The target was ferredoxin, a small iron-sulfur protein that carries electrons. The binder was an antibody Fv, with a heavy chain (HC) and a light chain (LC), each numbered sequentially from its first residue.

Target sequence: MKIIHSVEKCIGCGLCASICPDFWEMEDNDNKAHLKGQKSETEEEKEIIEESCAKEAAESCPVQAIEIL

Starting binder: VH: EVQLQESGPGLVKPSQSLSLTCTVTGYTNGPIIDWNWLRQLPGNKLEWMGYILAKDVTRYNPSLKRRISITRDTSKNQFFLQLNSVTTEDTATYYCARGIIYESIEIQYWGQGTSVTVSS VL: DIQMTQTTSSLSASLGDRVTISCRASQDIGDLLNWYQQKPDGTVKLLIYYASNLQSGVPSRFSGSGSGTDYSLTISNLDQDDIATYFCQQTKSIPLTFGGGTKLEIK

Predicted starting complex, target first:
Amino acid sequence: MKIIHSVEKCIGCGLCASICPDFWEMEDNDNKAHLKGQKSETEEEKEIIEESCAKEAAESCPVQAIEIL
Amino acid sequence: EVQLQESGPGLVKPSQSLSLTCTVTGYTNGPIIDWNWLRQLPGNKLEWMGYILAKDVTRYNPSLKRRISITRDTSKNQFFLQLNSVTTEDTATYYCARGIIYESIEIQYWGQGTSVTVSS
Amino acid sequence: DIQMTQTTSSLSASLGDRVTISCRASQDIGDLLNWYQQKPDGTVKLLIYYASNLQSGVPSRFSGSGSGTDYSLTISNLDQDDIATYFCQQTKSIPLTFGGGTKLEIK
């Protein structure tokens, strides 16, 4: 399964990094959340085996920037 | 029923650090709750300073980033502001506030405000 | 940073009047806009969130409207308790930023 993260929609609130620090970190350069190690301005993807905390992060995002496919 | 109260010194000398405490009655935390510091500068200028989330994730106003620290002590239902290297331009009324991040960022409950003067 | 502008700094009106307070963002903020009331004693309340949603406990004579970059707070049937300064605030991006405020006086 795959995480899709829209950096473009992200408002920089920090919820996903708080809920799911395993997958998300906050980036100082653009004040947005990113999947760890990624720096896209538009969209990021990561293959995952289990949803883990990513499900809660996706459900909590106020702008629905996170999908799990 | 959530109530917030700021406390700390009202007068701080330039180049020192400003330290304030917010004490919360009716404290409830959760993944979408944010604990804010704001200030009102002369001329009605409201400025968001930053907030702290669950697991101590912080977001700061970039204008203050090198000088600000927000921390909390959940055992005492308190959170704290430290602003280093203050100048007279940090003279303001300081507020603590509880917000929620749900569809938007909403700063729902505000403290009474505390006046801080930075002066020699 | 997103700049929020309230061009009217003060406004005087009569009890029972309807007033509209304007707020403009420097870019499209997608309705991510709040309104706050600050009473003369300094106490602050959230009135409106997400441009038009009334916060619990706020009288229905308050309403919010607008989209994109242009937003308004309307206060109908002005009451003595409405003596305050009103601030808009965007939540589209960090840092969260406020308008300069509109002081309402009732004559």

The site centered on the target's I11 to G14 loop and the following helix, L15 to I19. Around them lay strand residues M26 and N31, the acidic D28, and a stretch from E56 to V63. Binder residues below carry HC or LC, and unprefixed residues belong to the target.

All structures and binding effects were predicted rather than measured, and could be mistaken. Each mutant was compared with its parent, the best design up to that point.

## Mutant 1: LC K92->G

The binder with LC K92->G was predicted to outbind the parent. This CDR-L3 position only grazed I11, before and after, but nearby LC I94 gained a contact with N31. Glycine may have let the loop settle differently, though the contacts offered little more explanation. The replacement was carried forward.

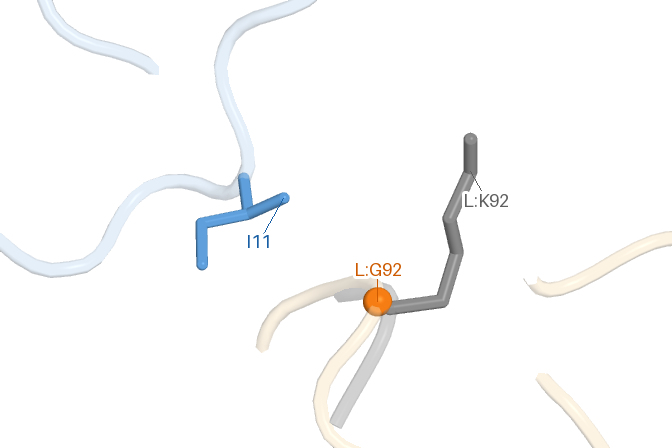
LC K92->G beside target I11, with the old side chain in gray, the new one in orange and target residues in blue. Dashes in these pictures mark polar contacts in a single prediction; the description keeps to bonds found in a majority of the models.

## Mutant 2: HC Y51->R and HC S104->A

Modeling suggested that, upon HC Y51->R and HC S104->A, the binder lost much of its affinity. In CDR-H2, the tyrosine had rested against C13 and hydrogen-bonded to its backbone. Arginine did both and also bonded to the G12 backbone, while HC 104 stayed marginal to P62.

However, HC R59 gave up G12, C13 and the N31 backbone, instead forming a salt bridge with D28 and a different hydrogen bond to N31. Neighboring arginines may have competed for the same loop, although neither replacement was tested alone.

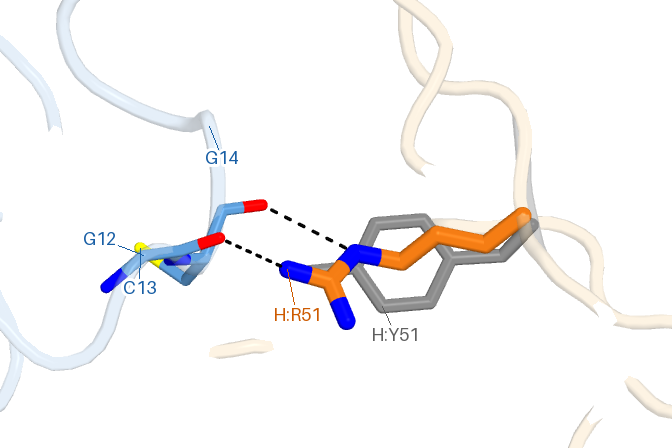
HC Y51->R with target G12, C13 and G14.

## Mutant 3: HC R59->S

When binding was modeled for HC R59->S, the mutant bound less strongly than the parent. This CDR-H2 arginine had hydrogen-bonded to the backbones of G12 and N31 while lying against C13 and M26. Serine kept only the G12 bond, probably being too short for the rest. HC I105 also left I11 and C13, and LC I94 left N31. New contacts with G14 and S60 elsewhere apparently did not compensate.

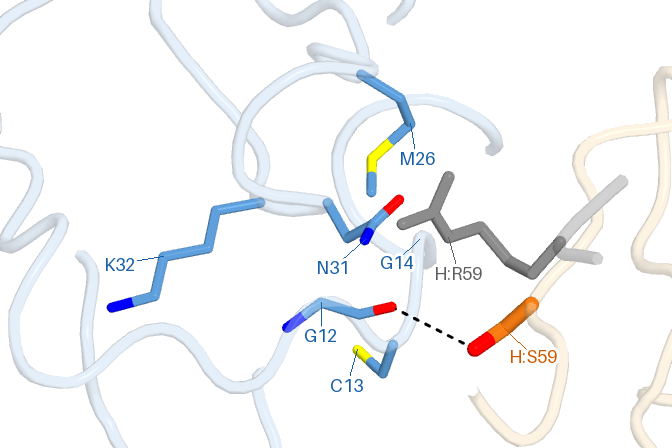
HC R59->S with target G12, C13, M26 and N31.

## Mutant 4: HC R59->N

The binder with HC R59->N was predicted to fall far short of the parent. Asparagine likewise retained only the G12 backbone bond, and LC I94 again lost N31. A polar group alone seemed a poor substitute for arginine's reach. The steeper drop than with serine might reflect the absence of that mutant's new contacts.

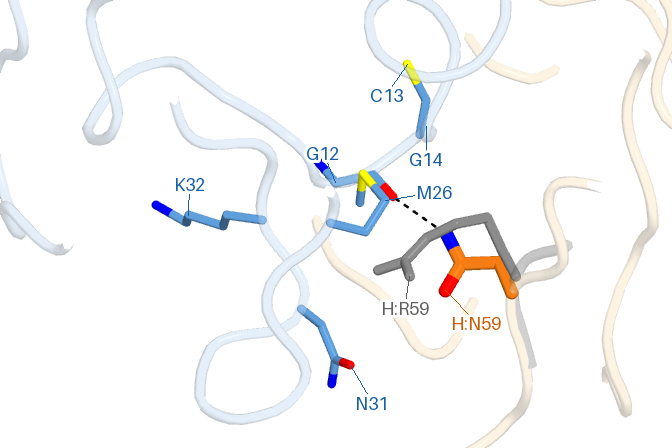
HC R59->N with target G12, C13, M26 and N31.

## Mutant 5: LC I94->L

Modeling suggested that LC I94->L cost the binder affinity. The CDR-L3 isoleucine had nestled against G12 and N31, whereas leucine merely skimmed I11, G12 and C13. HC Y51 stopped packing against C13, and HC R59 lost M26 and its N31 bond, although contacts with G14 and S60 appeared elsewhere. These side chains are isomers, so shape probably mattered more than hydrophobicity.

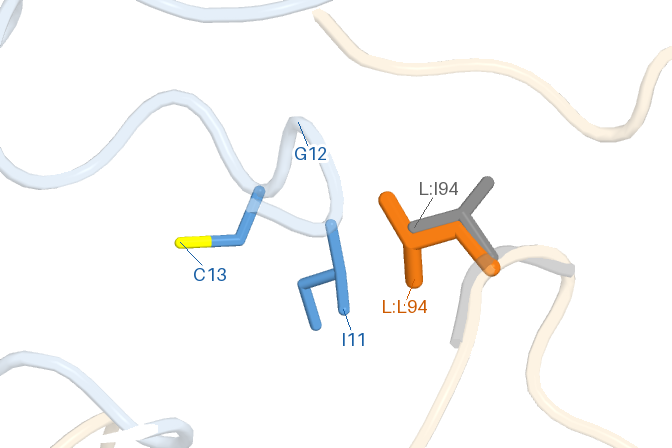
LC I94->L with target I11, G12 and C13, the old binder laid onto the new pose.

## Mutant 6: HC Y51->L

With HC Y51->L, the mutant was predicted to bind far less strongly than the parent. No reliable bound arrangement emerged, so its contacts could not be read. Leucine lacks both tyrosine's flat ring and its hydroxyl, and cannot make the same hydrogen bond to the C13 backbone. Since the arginine mutant kept that bond and also fared badly, the ring's shape may have mattered too.

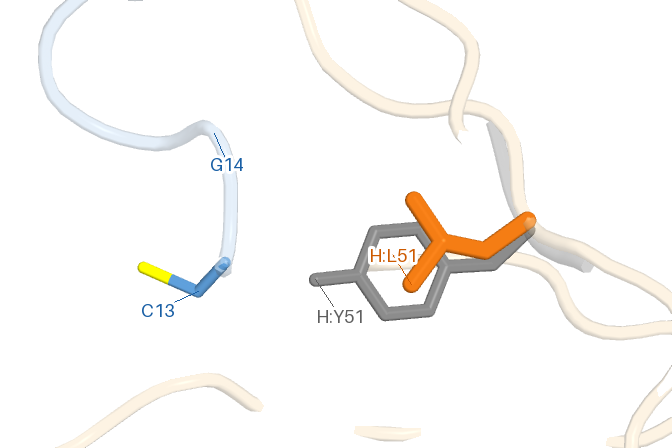
HC Y51->L near target C13 and G14, the mutant laid onto the parent's pose.

## Mutant 7: HC I32->R and HC K55->G

The binder with HC I32->R and HC K55->G outperformed the parent in the predictions. In CDR-H1, isoleucine had touched L15, while arginine reached to S60. In CDR-H2, lysine had only brushed S18, I19 and P21, whereas glycine hydrogen-bonded to S18 through its backbone, taking over from HC A54. HC V57 also gained A17.

Glycine's freedom may have helped the loop fit the helix, but the effects of the two replacements could not be separated. Both were carried forward.

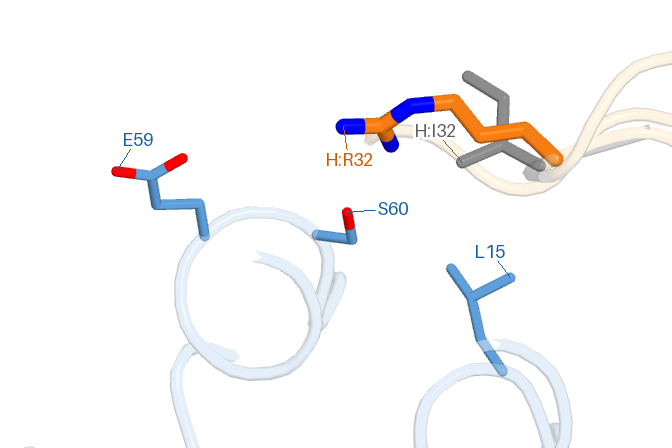
HC I32->R with target L15, E59 and S60.

## Mutant 8: HC V57->A

Upon HC V57->A, the binder lost modeled affinity. Valine in CDR-H2 had covered A17 and S18 on the target helix, and alanine reached only S18. Trimming the side chain probably left some nonpolar surface uncovered.

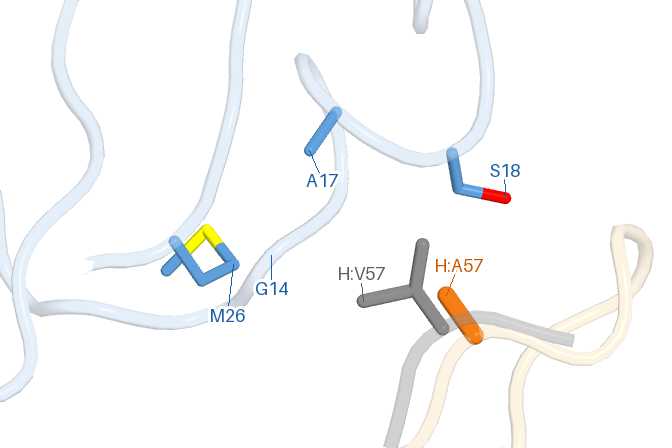
HC V57->A with target G14, A17, S18 and M26.

## Mutant 9: HC R59->W and LC G92->W

The mutant carrying HC R59->W and LC G92->W was predicted to bind much more weakly than the parent. Tryptophan at HC 59 kept the G12 backbone bond and leaned on M26 and N31, but lost the N31 hydrogen bond and the C13 contact. The other tryptophan hardly met I11, and LC I94 lost N31. Bulk did not seem to replace arginine's bonding pattern, though either replacement could have contributed.

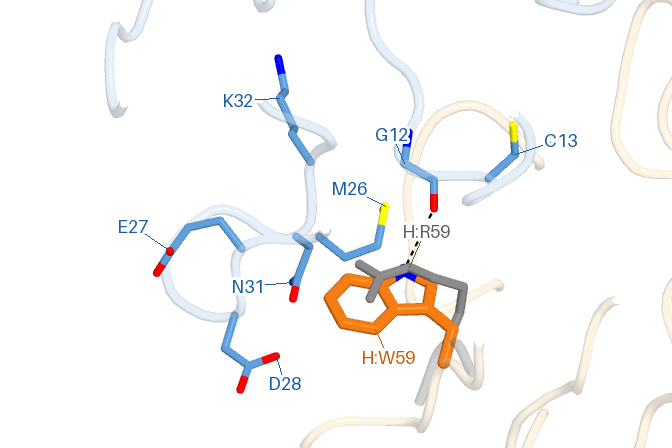
HC R59->W with target G12, C13, M26 and N31.

## Mutant 10: LC S93->I

The binder with LC S93->I was predicted to underperform the parent. Serine had sat at the edge of I11, and isoleucine added only a glancing contact with K32. Next door, LC I94 lost N31. The branched side chain may have nudged CDR-L3 out of place while burying little itself.

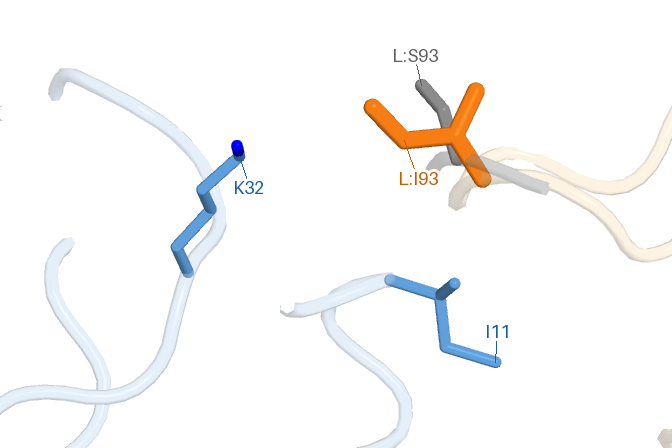
LC S93->I with target I11 and K32.

## Mutant 11: LC I94->Y

Modeling suggested that the binder lost affinity upon LC I94->Y. Tyrosine exchanged the G12 and N31 contacts for C13. Meanwhile, HC Y51 and HC R59 both stopped packing against C13, and HC R59 left M26. HC R32 gained a bond to the E59 backbone, apparently too little to compensate. As with leucine, a different shape here seemed to unsettle the neighboring heavy chain.

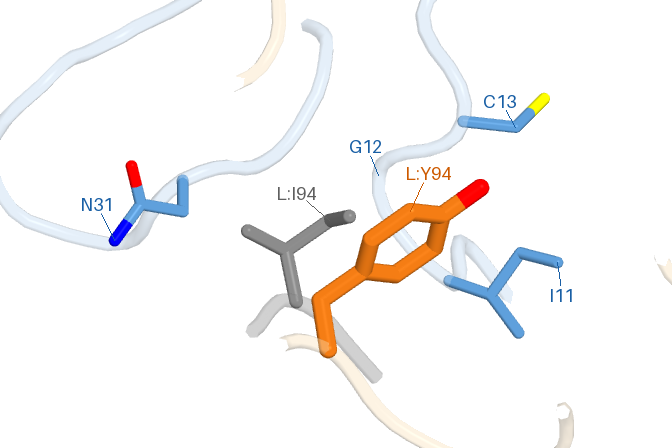
LC I94->Y with target G12, C13 and N31.

## Mutant 12: HC R32->H and HC V57->I

With HC R32->H and HC V57->I, predicted binding was about as strong as the parent's. Where arginine had rested on S60, histidine hydrogen-bonded to E56 and S60 and lay against E56. Isoleucine kept A17 and S18 and extended to M26. The contacts did not explain why this richer interface brought no gain, and the parent was retained.

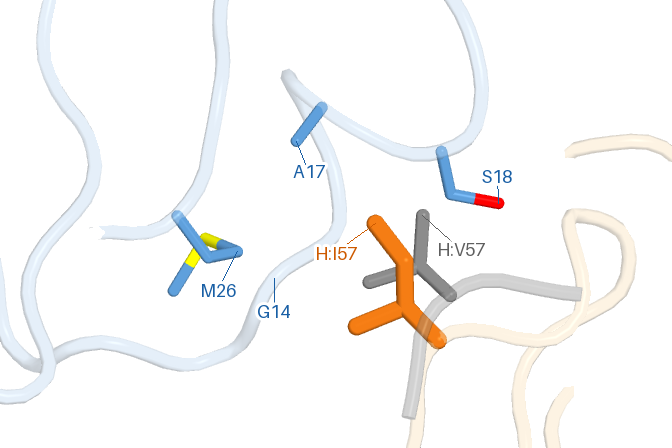
HC V57->I with target G14, A17, S18 and M26.

## Mutant 13: HC R32->L

The binder with HC R32->L roughly matched the parent in the predictions. Leucine left S60 for L15, the original isoleucine's partner. The position seemed able to use either polar or hydrophobic surroundings, so its positive charge was probably dispensable. Arginine stayed in the parent.

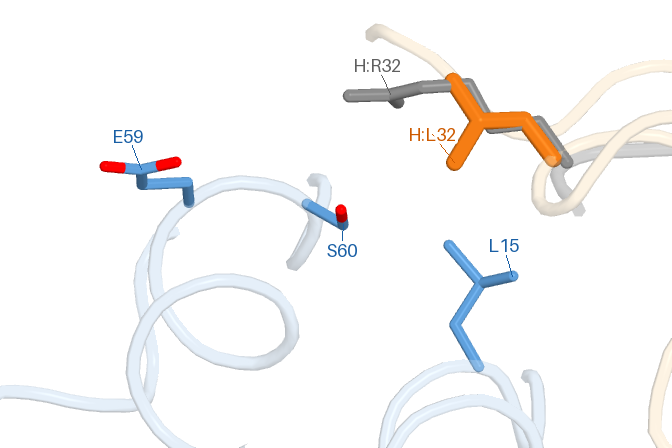
HC R32->L with target L15, E59 and S60.

## Mutant 14: LC L32->F and LC G92->K

Modeling suggested that, upon LC L32->F and LC G92->K, the binder largely retained its affinity. In CDR-L1, leucine had only grazed I11, while phenylalanine settled against V63. The restored lysine remained peripheral to I11. Since removing that lysine had helped earlier, the new aromatic contact may have offset its return, but phenylalanine was not tested alone. Neither replacement was kept.

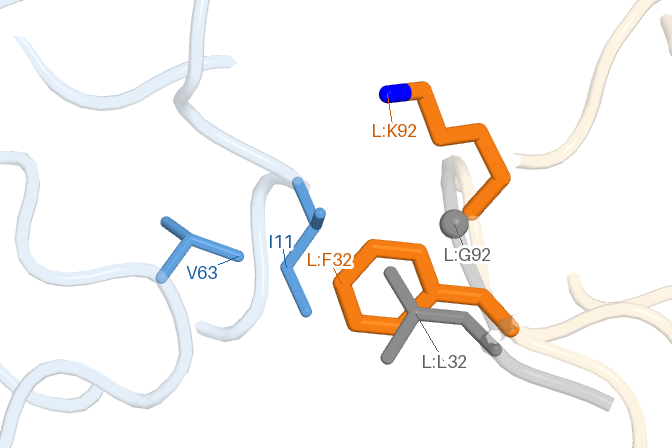
LC L32->F and LC G92->K with target I11 and V63.

## Mutant 15: HC A54->K and HC Y102->G

The mutant with HC A54->K and HC Y102->G was predicted to bind less strongly than the parent. Alanine had scarcely touched S18, whereas lysine bonded to it through its backbone. In exchange, HC G55 lost its S18 bond and HC V57 lost A17, reversing the earlier CDR-H2 rearrangement. HC 102 remained at the fringe of P62. The reversal may have been costly, but so might removing a large ring from CDR-H3.

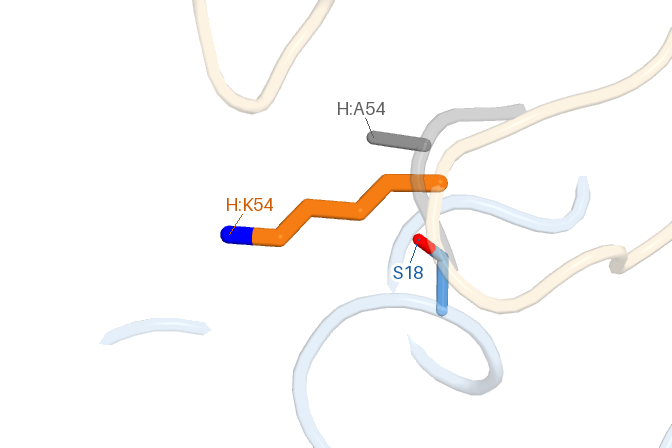
HC A54->K beside target S18.

## Mutant 16: HC V57->L and LC S93->G

The binder with HC V57->L and LC S93->G was predicted to outbind the parent. Leucine kept valine's A17 and S18 contacts and added G14 and M26, spanning loop, helix and strand. Glycine, like serine, only brushed I11.

Fuller coverage by leucine was a plausible explanation, though isoleucine had also reached M26 in a mutant that gained nothing. A more flexible CDR-L3 could have contributed as well. Both replacements were carried forward.

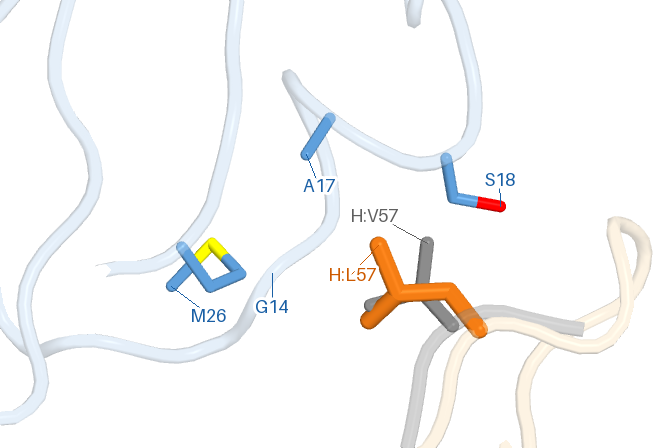
HC V57->L with target G14, A17, S18 and M26.

## Mutant 17: HC P31->E and HC L53->A

Upon HC P31->E and HC L53->A, modeled affinity fell sharply. Glutamate in CDR-H1 kept proline's I19 contact and hydrogen-bonded to S60, but brought a negative charge close to E56. Alanine in CDR-H2 lost leucine's hold on G14 and S18 and found no stable partner. HC Y51 also stopped packing against C13 and HC L57 left M26, although HC A54 regained its S18 bond. Charge repulsion and lost packing were both plausible causes.

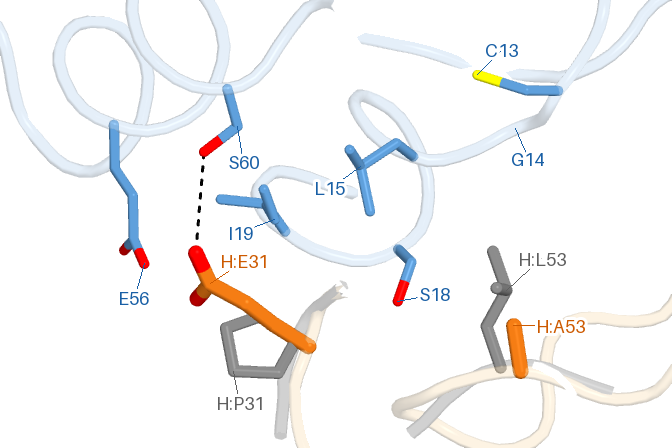
HC P31->E and HC L53->A with target G14, S18, I19, E56 and S60.

## What this ferredoxin wants from a binder

The best design was mutant 16, combining HC I32->R, HC K55->G, HC V57->L, LC K92->G and LC S93->G. It was predicted to bind far better than the start, with a confidently modeled interface.

Final binder: VH: EVQLQESGPGLVKPSQSLSLTCTVTGYTNGPRIDWNWLRQLPGNKLEWMGYILAGDLTRYNPSLKRRISITRDTSKNQFFLQLNSVTTEDTATYYCARGIIYESIEIQYWGQGTSVTVSS VL: DIQMTQTTSSLSASLGDRVTISCRASQDIGDLLNWYQQKPDGTVKLLIYYASNLQSGVPSRFSGSGSGTDYSLTISNLDQDDIATYFCQQTGGIPLTFGGGTKLEIK

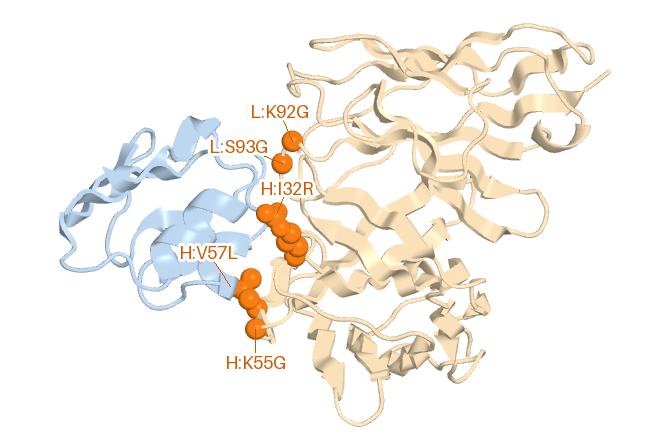
The whole final complex, with the target in pale blue, the binder in pale orange and side chains that differ from the start as orange spheres.

Above all, the predictions favored a close fit around G12 and C13. That meant tyrosine at HC 51 for the C13 backbone, a long hydrogen-bond donor in HC R59 to span G12 and N31, and isoleucine's particular shape at LC 94. Every mutant that altered one of these fared worse.

Along the target helix, the favored design placed leucines at HC 53 and HC 57 and let HC G55 bond to S18 through its backbone. Glycines occupied LC 92 and LC 93, where side chains found little to grip, while HC 32 tolerated varied chemistry. HC I101 against C13, L15 and P62, HC I105 against I11 and C13, and the salt bridge from HC K65 to D28 completed the interface, though none was varied.

The predictions argued against shortening HC 57 or HC 59 and against a bulky branch at LC 93. More tentatively, they disfavored trimming HC 53 or placing an acid near E56. New contacts were a poor bargain when they came at the expense of those around G12, C13 and N31.